# Edits to a minibinder against serine acetyltransferase

Target, serine acetyltransferase from Bacillota (possibly a single domain): MKYDNKFKLFFKMLFRKHLIKKYNCSIGISAKVGNGLSTPHCFSIVIGKGVILGNNCTVFHNVTLGQNKDKYPIIGNNVIIYSGAKIIGNVRVGDNAIIGANAVVTKNVPKNAIVGGVPAKIIKYRGDKDGFY

Starting binder, 94 residues: MTKEEMMEAFRKMMELLKNGTDEELEKEMDKFSDRYEGDKEAALIQAELNEDGKPKITLYSVKMNDQGALKFNQIAVIESEEEVDEAAKALLAQ

In silico complex, binder last:
């Protein structure tokens, strides 16, 4: 497939030094973020070039969302990524998923899934129902 | 940086997204970042060209709440000349 020049993404954080000084934050964002991103503890967070975050995500400290050889995570809406999690490369995380603390995500995460561990595995789905799903 | 200078910078970024090189756009965004002044809260500017060849600039405020969480809230979107004035006002007001 030939390169398509229709899609360009550039990201710049204004007042990054001010943010570091005033709030003692250590956060790098070189990616597309959605509206409503929250970082409850703003240190050691890397959201690398090429990553796409959907709306209303929560990203805790010591999280890395990173590119690997021009492949990057695509994170859906309303995803919660707990502290220490690593999501790198060609991984898609569905809407409303929860990524457990220190999880290493190597495979796609279905929507509504709660995953944990190294490598991350599905623990359960949000919205447990008996009977009809 | 005056509102008018900010508006012109947004216009140039929109033009460079569509017709410029990546290097030209990065240089303009660096120039904007270096000139943006004051004791204002942090902001995030995203510049993109979508699949239809339409340029888009999105501005986010970046503010820490009382519990120490950073919150990234969209404050403006520029898809055409019609939004440039309001986007400059929004960025200056934060």
């Amino acid at each position: 497939m030939k390169y398509d020049n229709k899609f360009k993404l550039f990201f710049k954080m204004l007042f990054r030094k001010h943010l570091i000084k005033k709030y003692n934050c250590s956060i790098g964002i070189s990616a597309k973020v959605g509206n409503g991103l929250s970082t409850p503890h703003c240190f050691s967070i890397v959201i690398g070039k090429g990553v796409i975050l959907g709306n209303n995500c929560t990203v805790f400290h010591n999280v890395t969302l990173g590119q690997n050889k021009d492949k990057y995570p695509i994170i859906g809406n309303n995803v919660i990524i707990y502290s220490g999690a690593k999501i790198i490369g060609n991984v898609r995380v569905g809407d409303n998923a929860i990524i457990g603390a220190n999880a290493v995500v190597t495979k796609n995460v279905p929507k509504n899934a709660i995953v944990g561990g190294v490598p991350a595995k599905i623990i359960k789905y949000r919205g447990d129902k008996d009977g009809f799903y | 940086m005056t509102k008018e200078e900010m508006m012109e910078a947004f216009r140039k970024m929109m033009e460079l997204l569509k017709n410029g090189t990546d290097e030209e756009l990065e240089k303009e965004m660096d120039k904007f970042s270096d000139r943006y002044e004051g004791d204002k809260e942090a902001a995030l500017i995203q510049a993109e060209l979508n699949e239809d060849g339409k340029p888009k600039i999105t501005l986010y405020s970046v503010k820490m709440n009382d519990q120490g969480a950073l919150k990234f809230n969209q404050i403006a979107v520029i898809e055409s000349e019609e939004e440039v004035d309001e986007a400059a006002k929004a960025l200056l007001a934060q």

In the starting model, binder strand 1 paired with target residues K8 to L14, and strand 3 with target G36 to T39. Helix 2 covered target F10 and formed salt bridges with K8 and K12, while strand 2 reached target Y23 and V33 to N35.

All structures and outcomes here reflect computed predictions, not laboratory measurements. Each design was made from the best so far, the incumbent, and compared with it.

## D22->H and Y60->F

As a result of D22->H and Y60->F, predicted affinity increased. In helix 2, H22 stayed against target F10 but gave up the salt bridge to K8. In strand 2, F60 kept target V33 and G34, losing N35 and the hydrogen bond to the V33 backbone. These losses did not explain the gain. Both edits were carried forward.

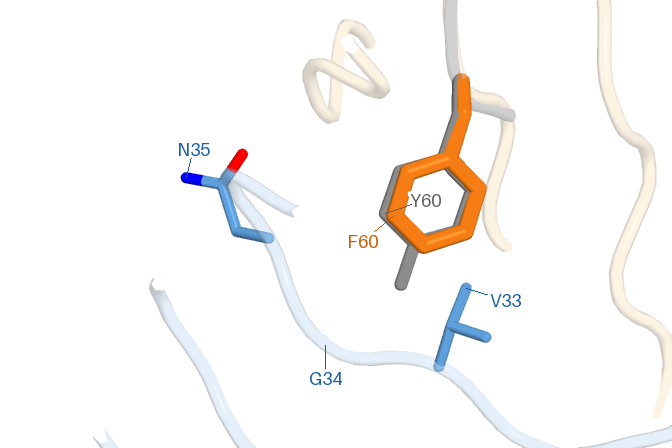
Y60->F beside target V33, G34 and N35, with the old side chain gray, the new one orange and target residues blue. Here and below, any dashes link polar atoms that lie close in one sampled model; a bond that most other predictions lack is treated as absent in the text.

## A47->L, F60->Y and M64->E

Following A47->L, F60->Y and M64->E, predicted binding was severely impaired, and the binder could not be placed reliably. Y60 had been accommodated before, which pointed to the other edits. Leucine may have crowded the pairing of strand 1 with target F10, and glutamate put a charge where methionine had met target Y23. The incumbent stayed.

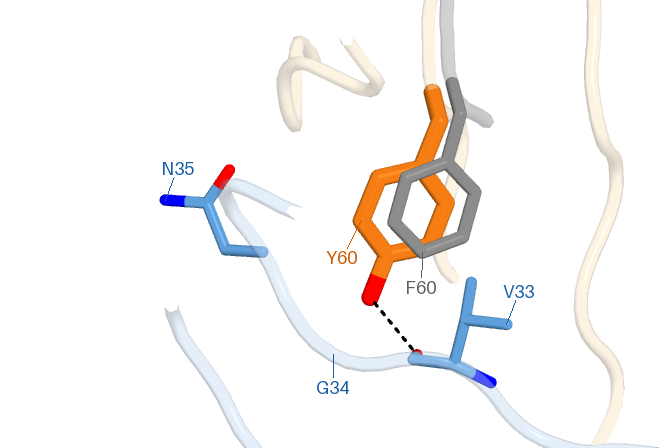
F60->Y beside target V33, G34 and N35.

## H22->D and L44->A

Predicted binding by the H22->D, L44->A variant surpassed the incumbent's. D22 restored the salt bridge to target K8. In strand 1, A44 touched target F11 as well as M13, and binder F60 also reached F11, suggesting that a smaller side chain let the surfaces settle together. Neither edit could be credited alone, and both were kept.

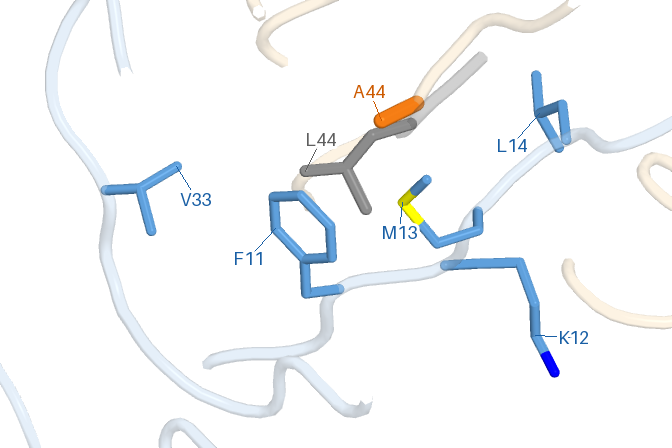
L44->A beside target F11 to L14 and V33.

## M29->L, F32->M and M64->I

M29->L, F32->M and M64->I together produced tighter predicted binding. In helix 2, L29 added target K12 to its F10 contact, whereas M32 only grazed target L14, which phenylalanine had pressed against. In strand 2, I64 met target L19 as well as Y23. Broader nonpolar contact at 29 and 64 may have driven the gain. This design became the incumbent.

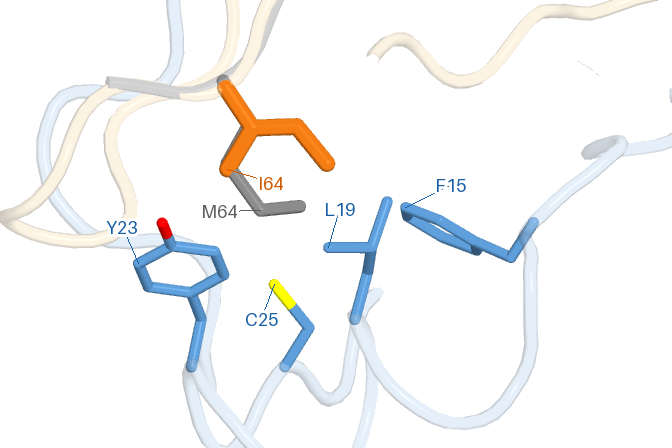
M64->I beside target F15, L19, Y23 and C25.

## L25->V and S33->A

With L25->V and S33->A, both in helix 2, predicted affinity held. The shorter V25 still reached target F10, now joined by binder L17. A33 remained against target K12 but lacked the hydroxyl that had bonded to the M13 backbone. Neither edit was adopted.

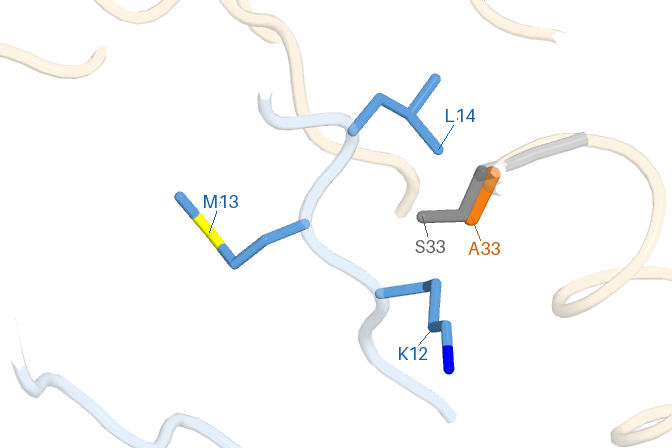
S33->A beside target K12, M13 and L14.

## S33->A and E82->A

Following S33->A and E82->A, the complex showed essentially unchanged predicted binding. Position 82, in helix 3, had no consistent target contact with either side chain. The hydrogen bond to target M13 again disappeared without evident cost, so it appeared dispensable. The incumbent remained.

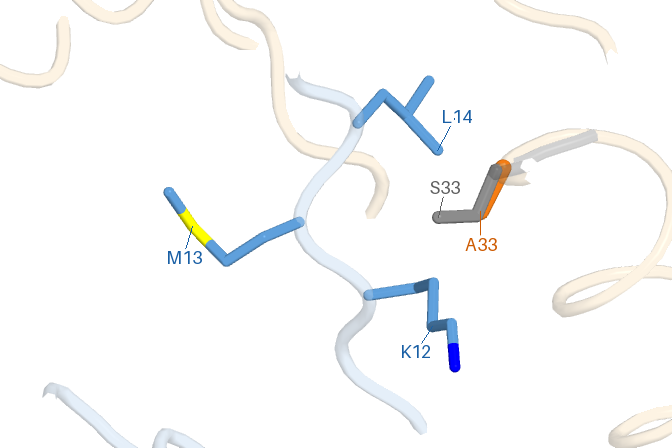
S33->A with target K12, M13 and L14.

## N73->S and Q74->P

Predicted binding by the N73->S, Q74->P variant trailed far behind the incumbent's, and it was dropped. S73 lost a marginal contact with target N35. P74 still touched N35, but their backbone hydrogen bond was gone. Proline has no amide hydrogen and may have disrupted strand 3, although serine could also have contributed.

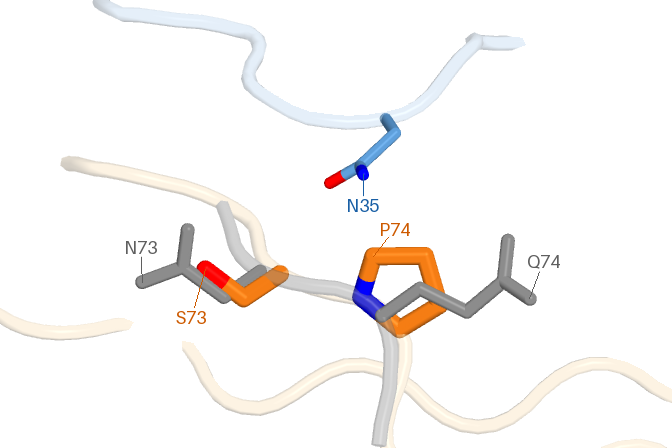
Q74->P and N73->S beside target N35.

## Q46->L and A69->Y

Q46->L and A69->Y produced much weaker predicted binding and were discarded. In strand 1, L46 kept target F11 and gained L9, but lost K32 and the hydrogen bond to the V33 backbone. Binder F60 also left F11. In strand 3, Y69 kept target P40 and added a hydrogen bond to S38. The new contacts apparently could not replace glutamine's, or tyrosine's bulk carried its own cost.

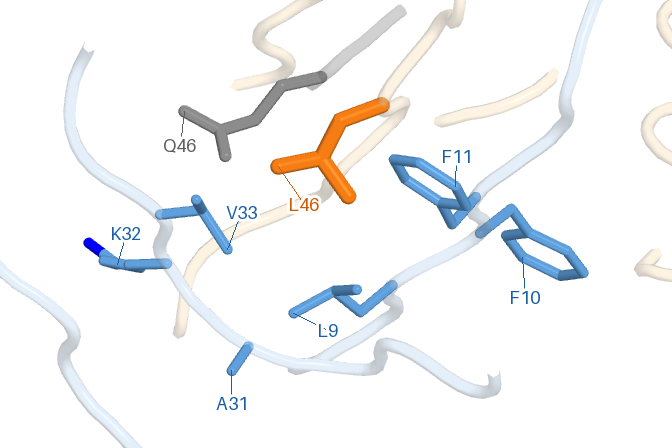
Q46->L beside target L9 to F11 and A31 to V33.

## N50->Y and L91->Y

After N50->Y and L91->Y, predicted affinity stayed about level. Y50, in strand 1, firmed up a faint contact with target F7, and Y91, in helix 3, met target L14 as leucine had. Binder G20 lost its backbone hydrogen bond to target K8. The added aromatic surface brought no net benefit and was not retained.

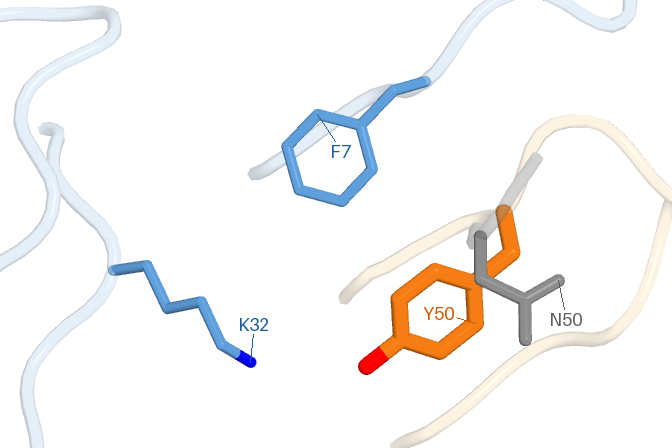
N50->Y beside target F7 and K32.

## L25->Q and E48->L

Following L25->Q and E48->L, predicted binding was impaired. Q25 still met target F10, but brought a polar amide to that ring. In strand 1, L48 touched target F7, L9 and K32 but could not preserve the K32 salt bridge. Either mismatch might have explained the decline. The incumbent stood.

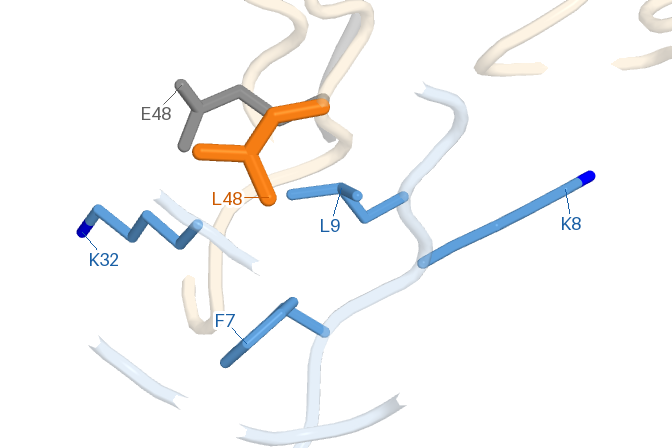
E48->L beside target F7, K8, L9 and K32.

## A43->D and E51->D

Predicted binding by the A43->D, E51->D variant fell short of the incumbent's, and it was set aside. The contacts gave no explanation: D43 kept the strand 1 pairing with target L14, and loop residue D51 still brushed target N5 and F7. A carboxylate against nonpolar L14 was one plausible cost.

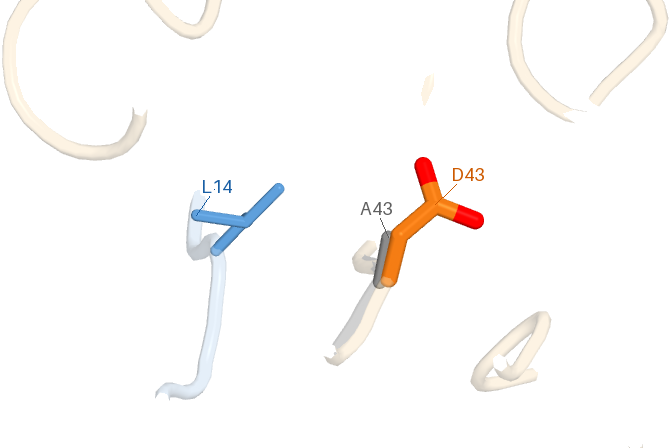
A43->D beside target L14.

## L17->E, A42->I and L49->Y

L17->E, A42->I and L49->Y produced far weaker predicted binding, with no dependable model of the complex. L17, in helix 1, had only skimmed target K8. In strand 1, A42 had rested against target F15 and L49 had paired with K8, so larger side chains there may have disturbed the pairing. None was kept.

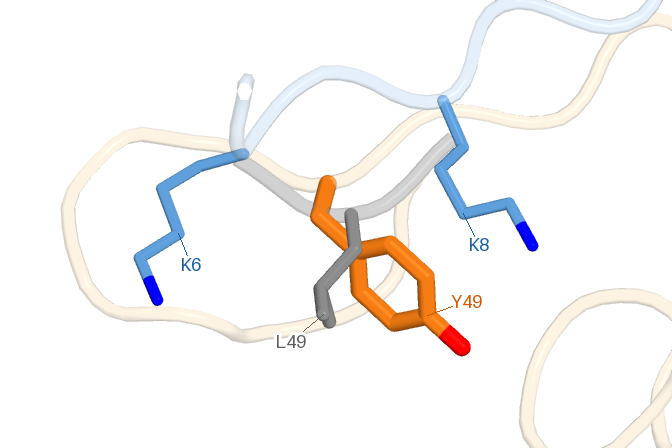
L49->Y beside target K6 and K8.

## M32->L, D39->W and A47->N

As a result of M32->L, D39->W and A47->N, predicted affinity dropped sharply, and the binding arrangement became uncertain. M32 and loop residue D39 had been marginal to target L14 and R16, respectively. A47 had paired with target F10, and this second enlargement suggested limited room there, though neither was tested alone. The incumbent remained.

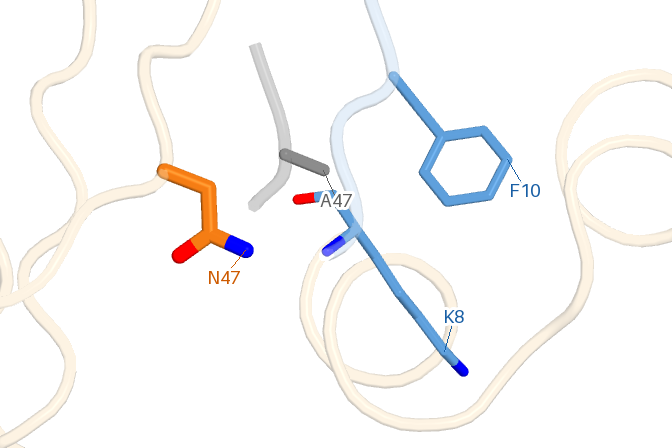
A47->N beside target K8 and F10, with the variant laid onto the earlier design's pose.

## A44->L and N73->S

Following A44->L and N73->S, predicted binding was heavily impaired, and the design was rejected. L44 kept target M13 but lost F11. Binder F60, L29 and V62 lost target F11, F10 and M13, respectively, consistent with leucine holding the surfaces apart. S73 still grazed target N35, but it had now appeared in two much poorer designs and could not be excluded as a cause.

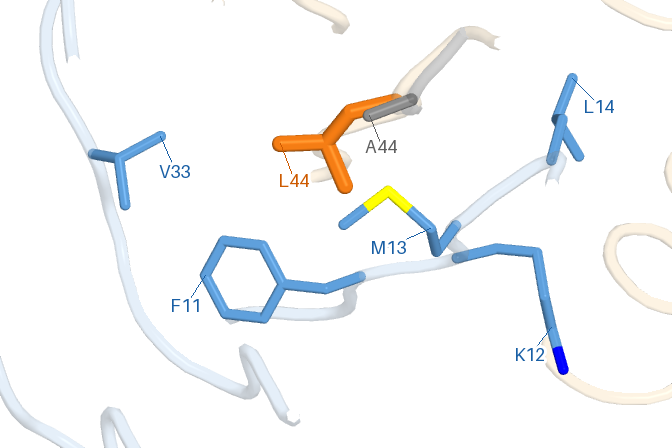
A44->L beside target F11 to L14 and V33.

## D22->E, N50->D and F60->H

Predicted binding by the D22->E, N50->D, F60->H variant lagged far behind the incumbent's. E22 kept its charge but not the salt bridge to target K8, and D50 only brushed target F7. H60 lost target F11 and largely withdrew from V33. An earlier design had improved without that bridge, so the more polar ring at 60 seemed the likelier cause. The incumbent stayed.

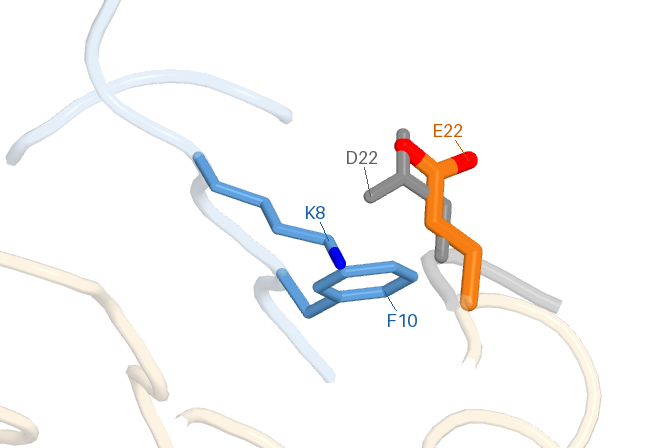
D22->E beside target K8 and F10.

## L49->I, F60->S and A69->R

L49->I, F60->S and A69->R produced much weaker predicted binding and no credible placement of the binder. Isoleucine altered the branching beside target K8, serine removed the ring that had met target F11 and V33, and arginine brought bulk and charge beside target P40. Their effects could not be separated, and none was retained.

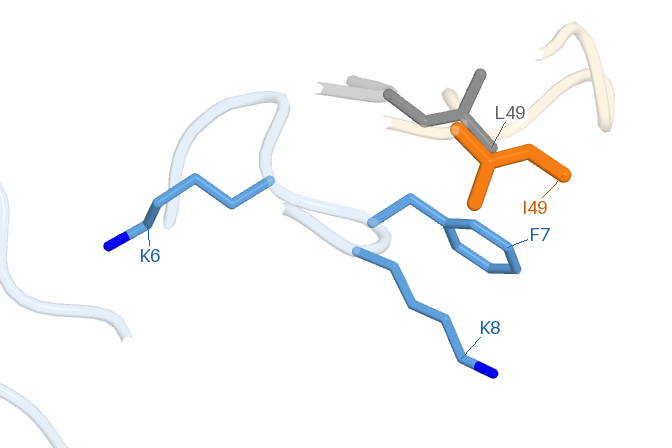
L49->I beside target K6, F7 and K8.

## Final design

The best design overall carried M29->L, F32->M, L44->A, Y60->F and M64->I. Its interface was modelled confidently, and its predicted binding was far better than the starting binder's.

Final sequence: MTKEEMMEAFRKMMELLKNGTDEELEKELDKMSDRYEGDKEAAAIQAELNEDGKPKITLFSVKINDQGALKFNQIAVIESEEEVDEAAKALLAQ

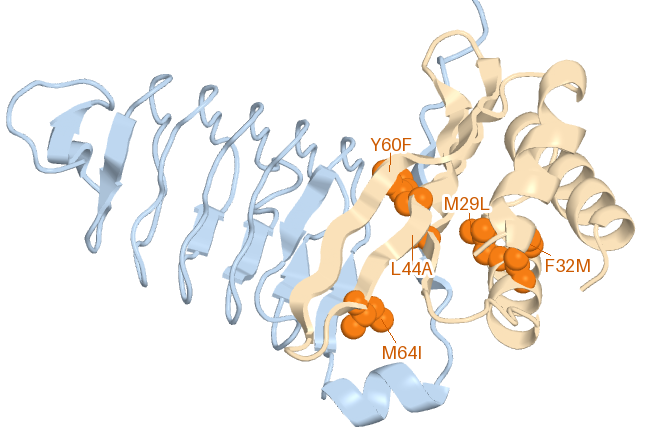
The final complex, with the target pale blue, the binder pale orange and side chains that differ from the start as orange spheres.

## What the predictions favored

The interface rested on two paired strands. Binder residues 43, 45, 47 and 49 bonded to the backbone of target L14, K12, F10 and K8, while binder L70, F72 and Q74 bonded along target N35 to T39.

Most preferences were inferred from combined edits. The predictions favored small side chains at binder 42, 43, 44, 47 and 69. They favored nonpolar ones at 25 and 29 over target F10, phenylalanine at 60 against target F11 and V33, and isoleucine at 64 against target L19 and Y23. Binder F72, never edited, engaged target F11, M13, I29 and L37. Polar partners suited the target's lysines: D22 for K8, D30 for K12 and E48 for K32, with binder Q46 bonding to the target V33 backbone.

Binder positions 33, 82 and 91 tolerated the edits tried. The predictions argued against enlarging the small residues, replacing L49, putting polar groups at 25, histidine or serine at 60 or charge at 43 or 64, introducing S73 or P74, and trading the polar contacts of Q46 and E48 for nonpolar ones.